User: What is the target, and where does the binder sit?

Expert: The target is a DUF2330 domain-containing protein from Pseudomonadota, possibly just one domain of it. The site consists mostly of loops, with a short helical stretch and a little strand.

User: Here are the sequences, including a 69-residue minibinder.

Target: MSFRLLLTMALLGGCGGVQAFDYSGTKTLVAVTRDGARTAIGRVEFMPQPQGGAAFKVSVDPAVMRDHFLSMREFKCLPAEVEISCFVPYPYASPARVKPGDLAWLEHHLLFFFKQPRDYGAKLWNGMVFQLREEGAALVGEPQAIDLNRLGVPPDRPDQPLYSPTDRDDFAPGARWITQIRIEKP

Starting binder: DDFVDEFDDPESLLGFMLLRILYEAYKSGNNLTPEMRRLFREFRDASRAKDVERALRAYRKLMRLFEEQ

Here is the predicted structure of the unmutated complex.
Amino acid sequence: MSFRLLLTMALLGGCGGVQAFDYSGTKTLVAVTRDGARTAIGRVEFMPQPQGGAAFKVSVDPAVMRDHFLSMREFKCLPAEVEISCFVPYPYASPARVKPGDLAWLEHHLLFFFKQPRDYGAKLWNGMVFQLREEGAALVGEPQAIDLNRLGVPPDRPDQPLYSPTDRDDFAPGARWITQIRIEKP
Amino acid sequence: DDFVDEFDDPESLLGFMLLRILYEAYKSGNNLTPEMRRLFREFRDASRAKDVERALRAYRKLMRLFEEQ
């Protein structure tokens, strides 16, 4: 048996090892916090499109994500003693579509800001985007820092996501209360 | 505008005004006029410059326009 024949057999046998994320149906949106807890904070529904990719709809769970700003109730927040994380509904027109390898619009519909519990508001640099990747049958993302002020200007090009990779900065590991967002089977 | 006196520093005040602007933009259902879009940019530019008085003027005009809708 030649070494070439063994390599050919190994390549053929390796095709079944990676699960792909299924861009259809309703998935659970999970926040993983620094204490290791997993909290179902909402849902993401995916609707496959005839032209490829999927439309999506993000919904936060009001039983878990609380009203914190009584005059601005759309900013639903995950309560915590160390850091409050508040969901930012995307305020502008959006294609609201994704495909494998291009999750930018879903990332923009999962924007957050963070604040200390005693702070009255949030700082301009307290924005978060979660850079999503496929990890088996889930989408998984760690937080990156964004300038919220950029979101405060309606885009001239509504088909282009506001925060490119160069508009995002890494946090130190463990800097945020939410350490990961997951989109996974119910 | 009573909230202005409740802030210790300019960045927190600018942050609060930004959150309010984002909230109103969302509630408008993407029904933003050209004048609103200009004032959004004015607020952004003032905020980047830490020019609180300029930012507050843009903010007040935006809130009035949203109230008129």
């Amino acid at each position: 048996m030649s070494f070439r024949l063994l390599l050919t057999m190994a390549l053929l046998g390796g095709c079944g090892g990676v699960q792909a994320f299924d861009y259809s149906g309703t998935k659970t949106l999970v926040a993983v916090t620094r204490d290791g807890a997993r909290t179902a904070i909402g849902r993401v529904e995916f609707m496959p499109q005839p032209q490829g990719g999927a439309a999506f709809k993000v919904s936060v769970d009001p039983a878990v994500m609380r009203d914190h700003f009584l005059s601005m109730r759309e900013f639903k927040c995950l309560p915590a003693e160390v850091e409050i994380s508040c969901f930012v509904p995307y305020p502008y027109a959006s294609p609201a579509r994704v495909k494998p390898g291009d999750l930018a619009w879903l990332e923009h519909h999962l924007l957050f800001f963070f604040k200390q519990p005693r702070d009255y508001g949030a700082k301009l640099w307290n924005g978060m985007v979660f850079q999503l990747r496929e990890e088996g049958a889930a989408l998984v993302g760690e937080p990156q820092a964004i300038d919220l002020n950029r979101l405060g200007v309606p885009p001239d090009r509504p088909d282009q996501p506001l925060y490119s990779p160069t508009d995002r900065d890494d946090f130190a590991p463990g800097a945020r209360w939410i350490t990961q967002i997951r989109i996974e089977k119910p | 505008d009573d909230f202005v006196d409740e802030f210790d520093d300019p960045e927190s005040l600018l942050g609060f005004m930004l959150l309010r602007i984002l909230y109103e933009a969302y509630k408008s259902g993407n029904n933003l006029t050209p004048e609103m879009r200009r004032l959004f940019r004015e607020f952004r530019d003032a905020s980047r410059a830490k020019d609180v008085e300029r930012a507050l003027r843009a903010y007040r005009k935006l809130m009035r326009l949203f109230e008129e809708q």

How are changes judged?

Expert: Each candidate is compared with the running best, initially the starting binder. All structures and outcomes here are computed, and none is a measurement.

User: What does L18V do?

Expert: Predicted affinity is about the same. In the binder's second helix, valine keeps leucine's packing against target Leu124 and Leu148 and adds Asn149, while binder Ser47 gains a hydrogen bond to Asn149. The smaller side chain seems sufficient, but is not adopted.

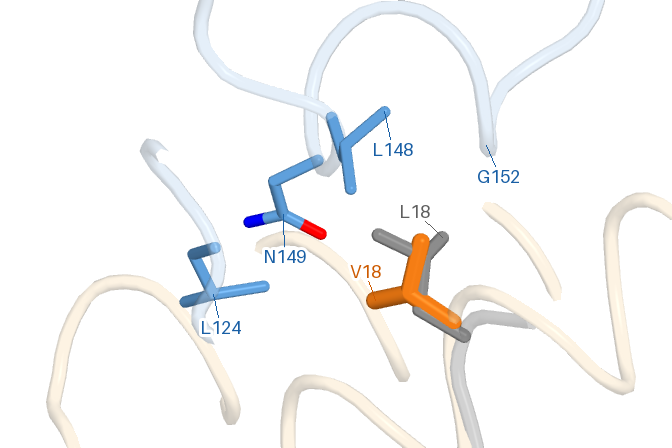
L18V near target Leu124, Leu148 and Asn149, with the old side chain gray, the new one orange and target residues blue. The close-ups each come from a single predicted structure, whose polar contacts are dashed; the discussion ignores those that don't recur across predictions.

User: And Y23P/R41N?

Expert: The pair is predicted to weaken binding and is dropped. Binder Tyr23 rests on target Met72, Glu74 and Phe75, whereas proline reaches only Glu74, and neighboring contacts disappear too. Position 41, in the third helix, grazes target Val153 either way. Proline may distort the second helix, though neither change is tested alone.

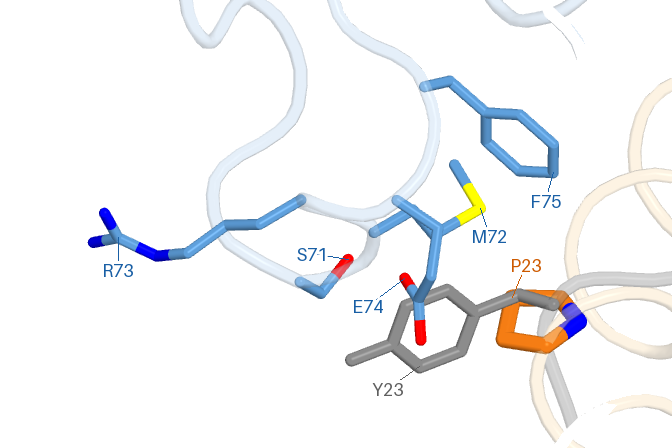
Y23P beside target Met72, Glu74 and Phe75.

User: What about S47L?

Expert: Predicted affinity is lower, so serine stays. In the third helix, it only brushes target Leu124 and Asn149. Leucine packs against Asn149, but binder Arg44 loses its backbone hydrogen bond to that residue, perhaps because leucine crowds the spot.

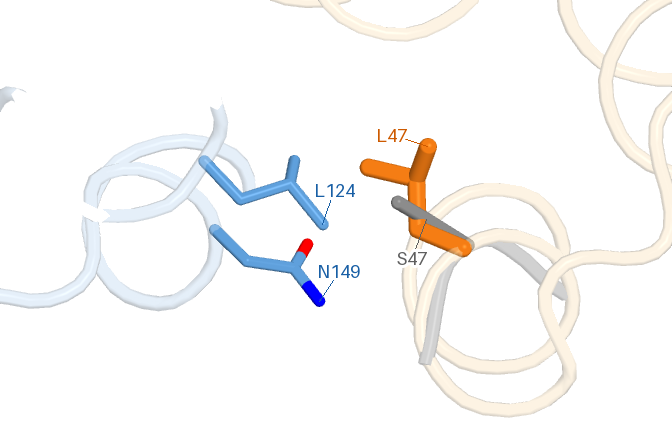
S47L with target Leu124 and Asn149.

User: How does E6Q/R48K fare?

Expert: It leaves predicted binding essentially unchanged and is not kept. Gln6, in the binder's first helix, retains glutamate's hydrogen bond to target Tyr120 and adds packing. Lys48, like arginine, hardly reaches target Asn149. Binder Arg44's backbone hydrogen bond disappears here too, so its loss alone may not explain S47L.

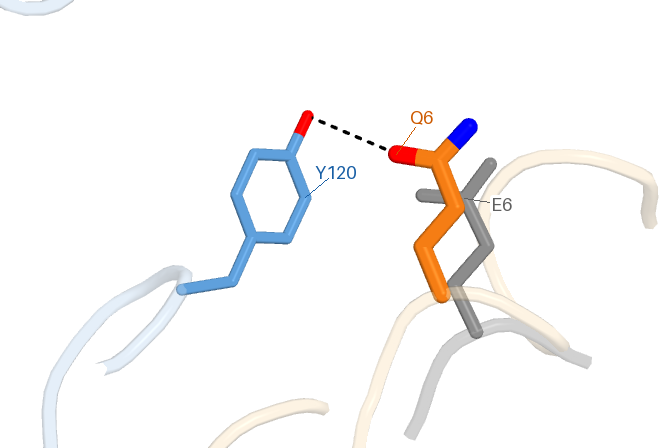
E6Q next to target Tyr120.

User: What happens with L22Y?

Expert: It is predicted to destabilize the complex, so leucine remains. Binder Leu22 contacts target Leu151, and tyrosine adds Phe75, Val88 and Pro91. However, binder Ser12 and Arg20 lose hydrogen bonds to target Lys123 and Ser71, and binder Leu18 leaves target Leu148. The ring may push the second helix out of place.

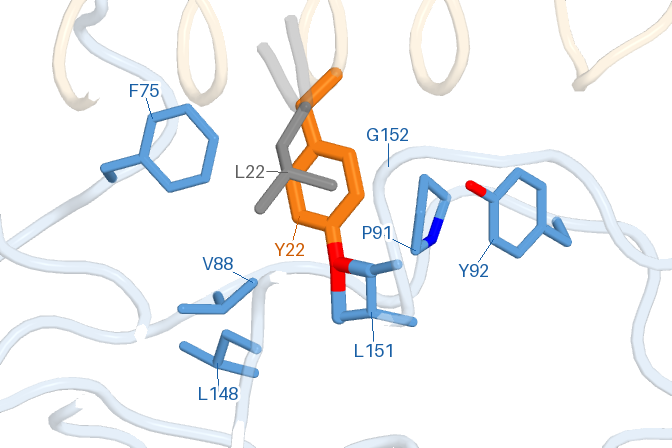
L22Y among target Phe75, Val88, Pro91 and Leu151.

User: And R20Y?

Expert: Predicted affinity holds level, and arginine stays. Tyrosine preserves a hydrogen bond to target Ser71 and packing on Met72, trading arginine's bond to the Ser71 backbone for more packing. Binder Leu19 also reaches target Phe69. A positive charge seems unnecessary here.

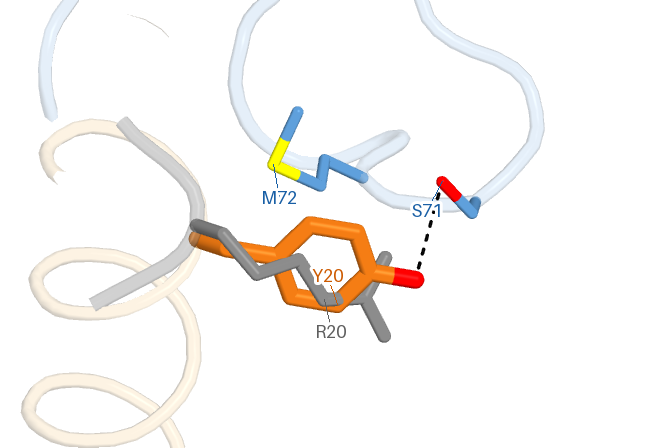
R20Y with target Ser71 and Met72.

User: What does Y26K do?

Expert: It is predicted to strengthen binding and becomes the running best. Binder Tyr26, in the second helix, lies against target Glu74, Pro89 and Pro91. Lysine keeps the Pro91 contact and hydrogen-bonds to the backbone of target Tyr90. A flexible chain with a donor at its tip plausibly suits this loop's backbone oxygen.

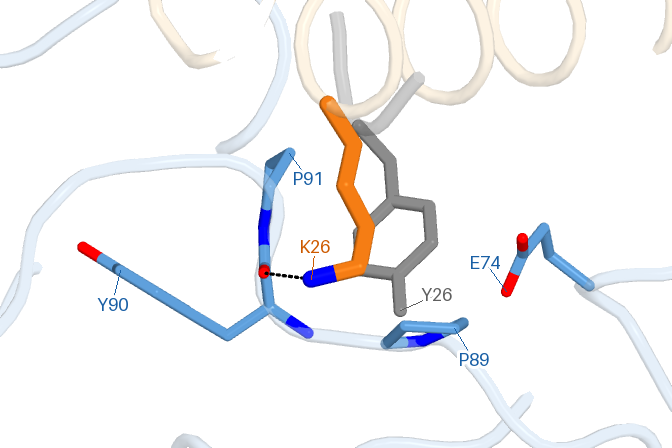
Y26K beside target Glu74, Pro89, Tyr90 and Pro91.

User: What about S12E?

Expert: There is little difference in predicted affinity, and it is set aside. Near the start of the second helix, serine hydrogen-bonds to target Lys123. Glutamate packs against that lysine instead, but approaches the similarly charged target Asp119, which may cancel any benefit.

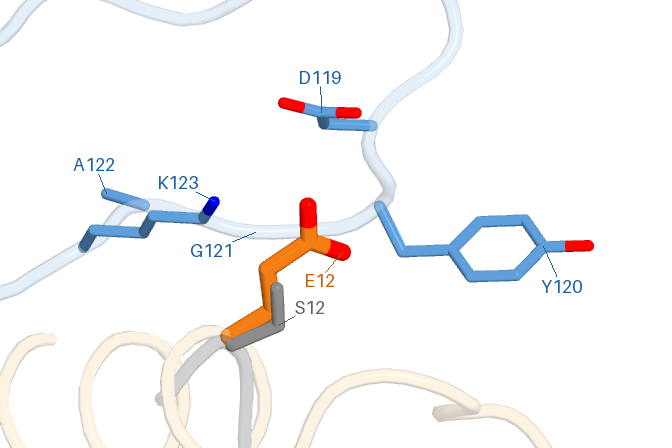
S12E near target Asp119 and Lys123.

User: And Y23I?

Expert: Predicted affinity is higher, so Ile23 joins Lys26 in the running best. Isoleucine touches the same target residues as tyrosine: Met72, Glu74 and Phe75. The contacts do not explain the gain, though a compact hydrophobic side chain may fit better while, unlike proline, preserving the helix.

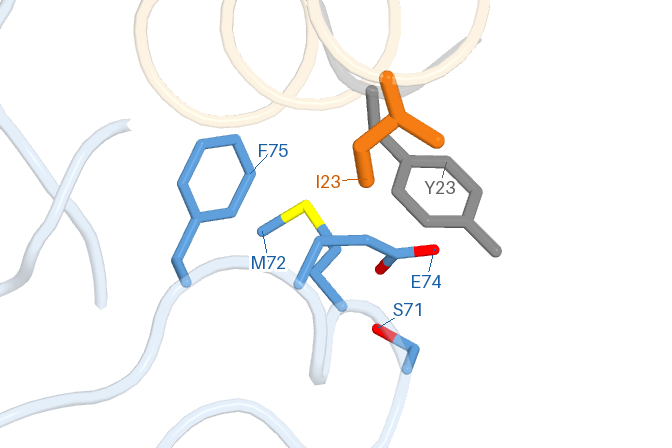
Y23I against target Met72, Glu74 and Phe75.

User: How does S12E/F40M fare?

Expert: The pair is predicted to stabilize the complex, and both changes are carried forward. Binder Glu12 replaces serine's bond to target Lys123 with packing and hydrogen-bonds to the Gly121 backbone, although it remains near Asp119. In the third helix, Met40 keeps phenylalanine's contact with target Pro154 and adds Tyr92, which binder Ala25 now touches too. Binder Arg48 ends up near the likewise positive target Arg150.

Flexible methionine may fit better between the two target rings. Still, F40M is never tested alone, and the earlier S12E candidate lacks Ile23, so the credit stays with the pair.

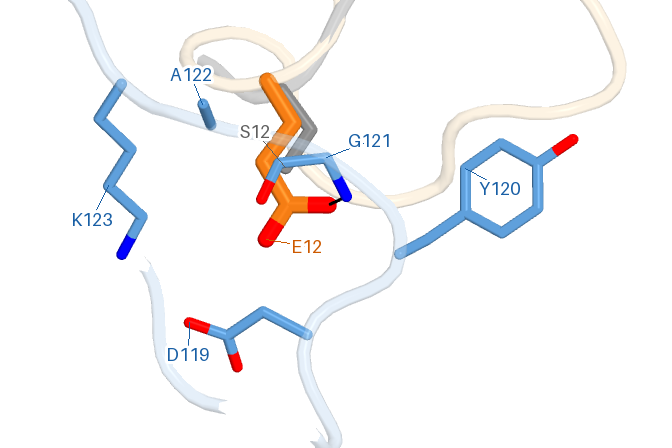
S12E with target Asp119, Gly121 and Lys123.

User: What happens with E11L/R41W?

Expert: Predicted binding is comparable, so the running best stands. Leucine gives up binder Glu11's packing on target Lys123 and Trp125, while Trp41 adds target Pro154 to arginine's Val153 contact. The binder also shifts: its Glu6 and Phe7 leave target Tyr120 for Gly121, Phe69 and Met72, and its Asp9 loses a salt bridge to Lys123. Gains and losses may balance.

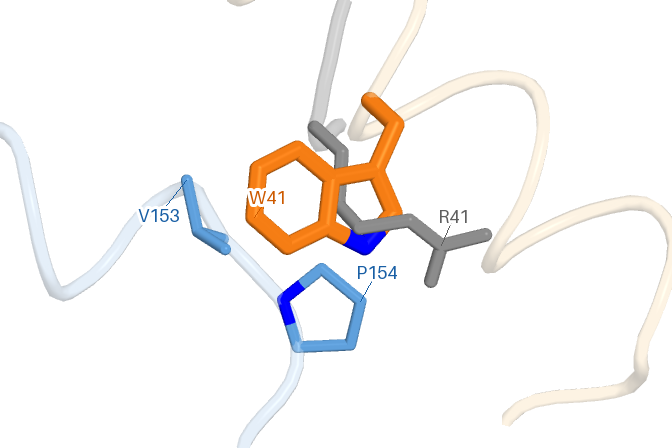
R41W beside target Val153 and Pro154.

User: And I21L?

Expert: Predicted affinity barely moves, and isoleucine stays. Binder Ile21 only grazes target Gly152 and leucine makes no consistent contact, so this second-helix position probably contributes little directly.

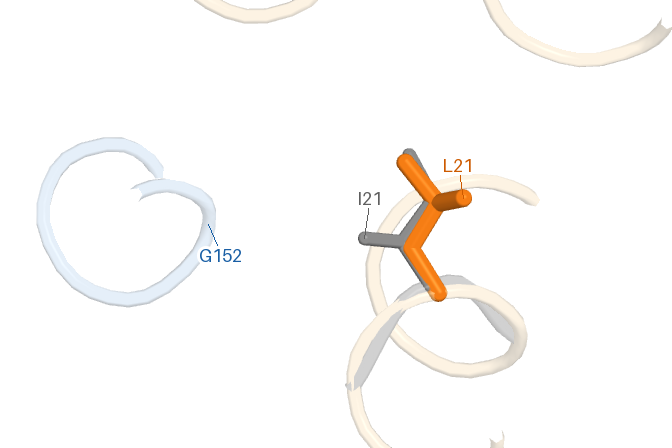
I21L near target Gly152.

User: What about E11A/S47V?

Expert: The complex is predicted to be about as stable, and neither is kept. Binder Ala11 retains target Trp125 but loses Lys123. Val47 packs against target Leu124 and Asn149, which serine only skims. Valine may fit where the longer leucine does not, though the backgrounds differ and the second change complicates the comparison.

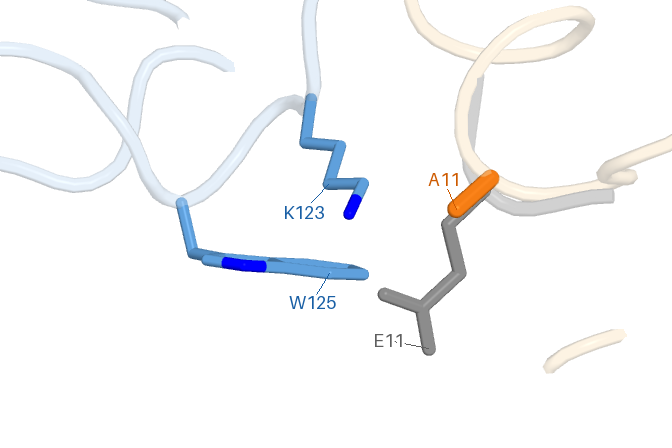
E11A with target Lys123 and Trp125.

User: How does A25R/R48L fare?

Expert: Predicted affinity is far lower, and both are discarded. Binder Arg25 contacts target Tyr92 as alanine does, but binder Leu32 loses its hold on that ring. Leu48 removes the like-charge pairing with target Arg150 and scarcely touches anything. Small gains at binder Glu12 and Leu22 do not compensate. Arginine may crowd Tyr92, but either change could be responsible.

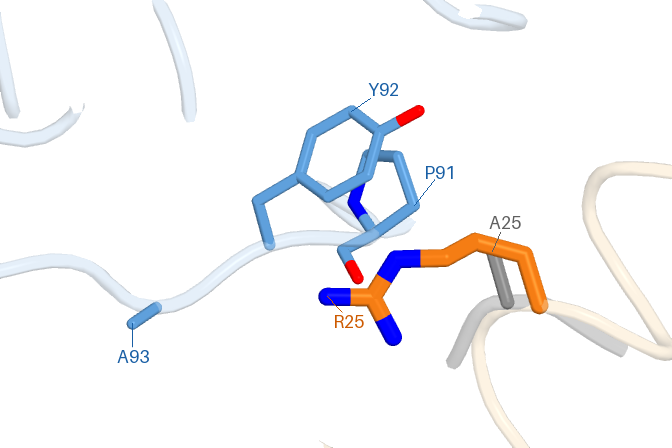
A25R beside target Pro91, Tyr92 and Ala93.

User: And F16L/M40I?

Expert: This pair is predicted to weaken binding greatly, so it is dropped. Binder Leu16 keeps phenylalanine's contact with target Met72 and adds Phe69 and Gly121. Ile40 keeps target Pro154 but trades Tyr92 for Gly152. Binder Leu22 and Lys26 gain contacts with target Pro91, while Leu18 and Arg44 lose packing on target Leu148 and Asn149. Branched isoleucine may lack methionine's reach, but the two effects cannot be separated.

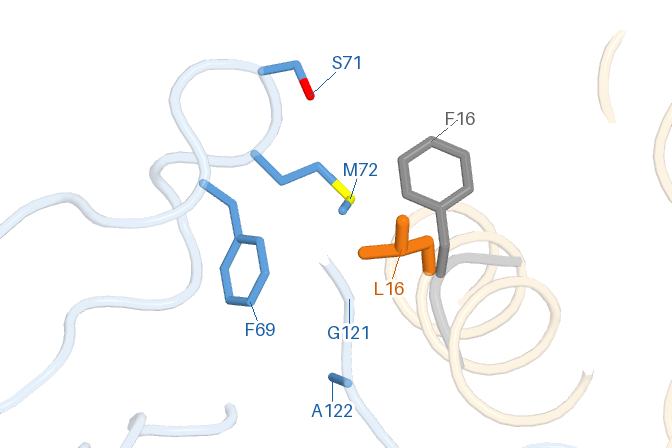
F16L among target Phe69, Met72 and Gly121.

User: What does R44L do?

Expert: It makes no clear difference to predicted binding and is not adopted. From the third helix, leucine packs on target Asn149 and Val153 as arginine does, without the backbone hydrogen bond. Packing appears to be enough.

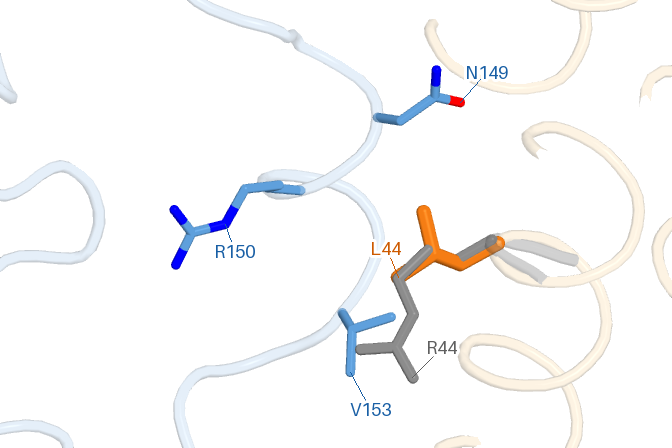
R44L with target Asn149, Arg150 and Val153.

User: What about E11D?

Expert: Predicted affinity is similar, and binder Glu11 stays. Aspartate keeps both the charge and the packing on target Lys123 and Trp125, so the extra length seems dispensable.

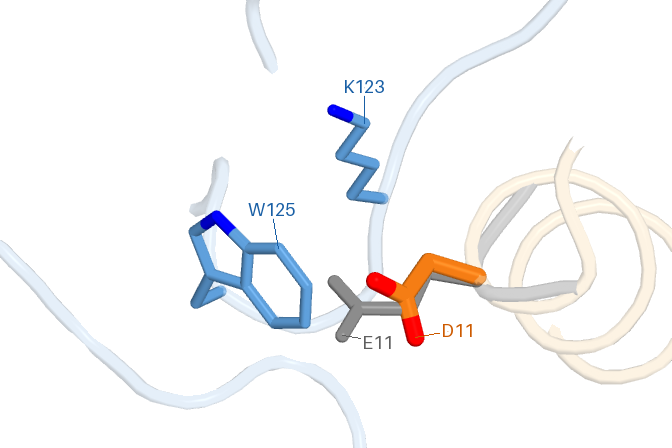
E11D beside target Lys123 and Trp125.

User: And E6N?

Expert: Predicted stability is practically unchanged, and binder Glu6 remains. Asparagine still rests on target Tyr120 but loses the hydrogen bond, suggesting that this bond matters little.

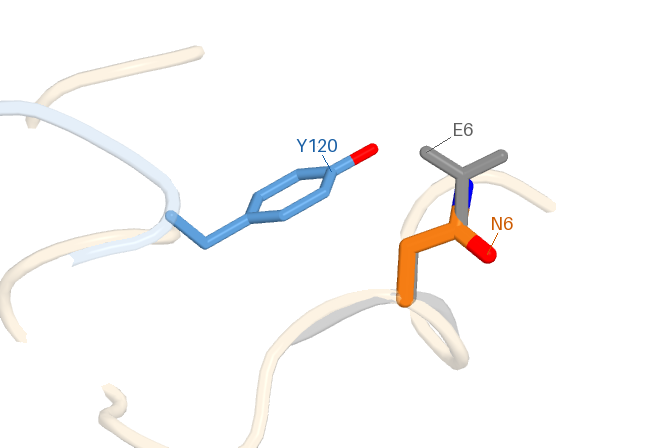
E6N next to target Tyr120.

User: Which design is best overall?

Expert: The one carrying S12E/Y23I/Y26K/F40M. Its predicted binding is far stronger than the starting binder's, and its modelled interface is confident.

Final binder: DDFVDEFDDPEELLGFMLLRILIEAKKSGNNLTPEMRRLMREFRDASRAKDVERALRAYRKLMRLFEEQ

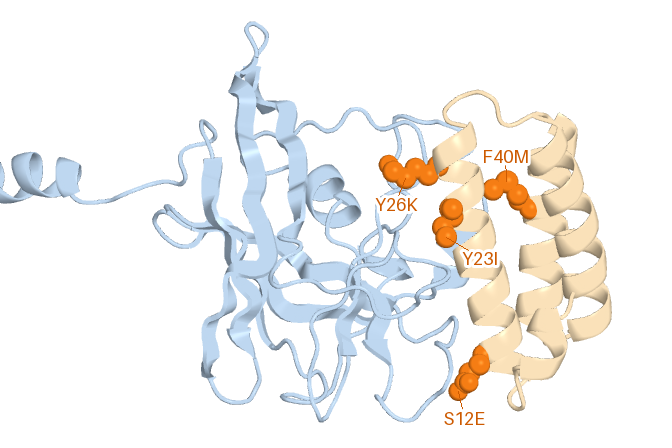
The final complex, with the target pale blue, the binder pale orange and the side chains that differ from the start as orange spheres.

User: What does this target want from a binder?

Expert: The predictions favor a hydrophobic face on the binder's second helix: Phe16, Leu19 and Ile23 against target Met72 and its surroundings, with Leu18 and Leu22 against target Leu124, Leu148 and Leu151. Position 23 prefers isoleucine to tyrosine, and position 26 prefers lysine, which can bond to the target Tyr90 backbone. Binder Met40, spanning target Tyr92 and Pro154, is favored together with Glu12, which bonds to the target Gly121 backbone. Binder positions 6, 11, 18, 20, 21 and 44 tolerate the replacements tried.

The predictions disfavor tyrosine at 22 and leucine at 47, along with the pairs Y23P/R41N and, especially, A25R/R48L and F16L/M40I. They favor side chains that fit while preserving their neighbors' contacts, since touching more of the target does not by itself raise predicted affinity.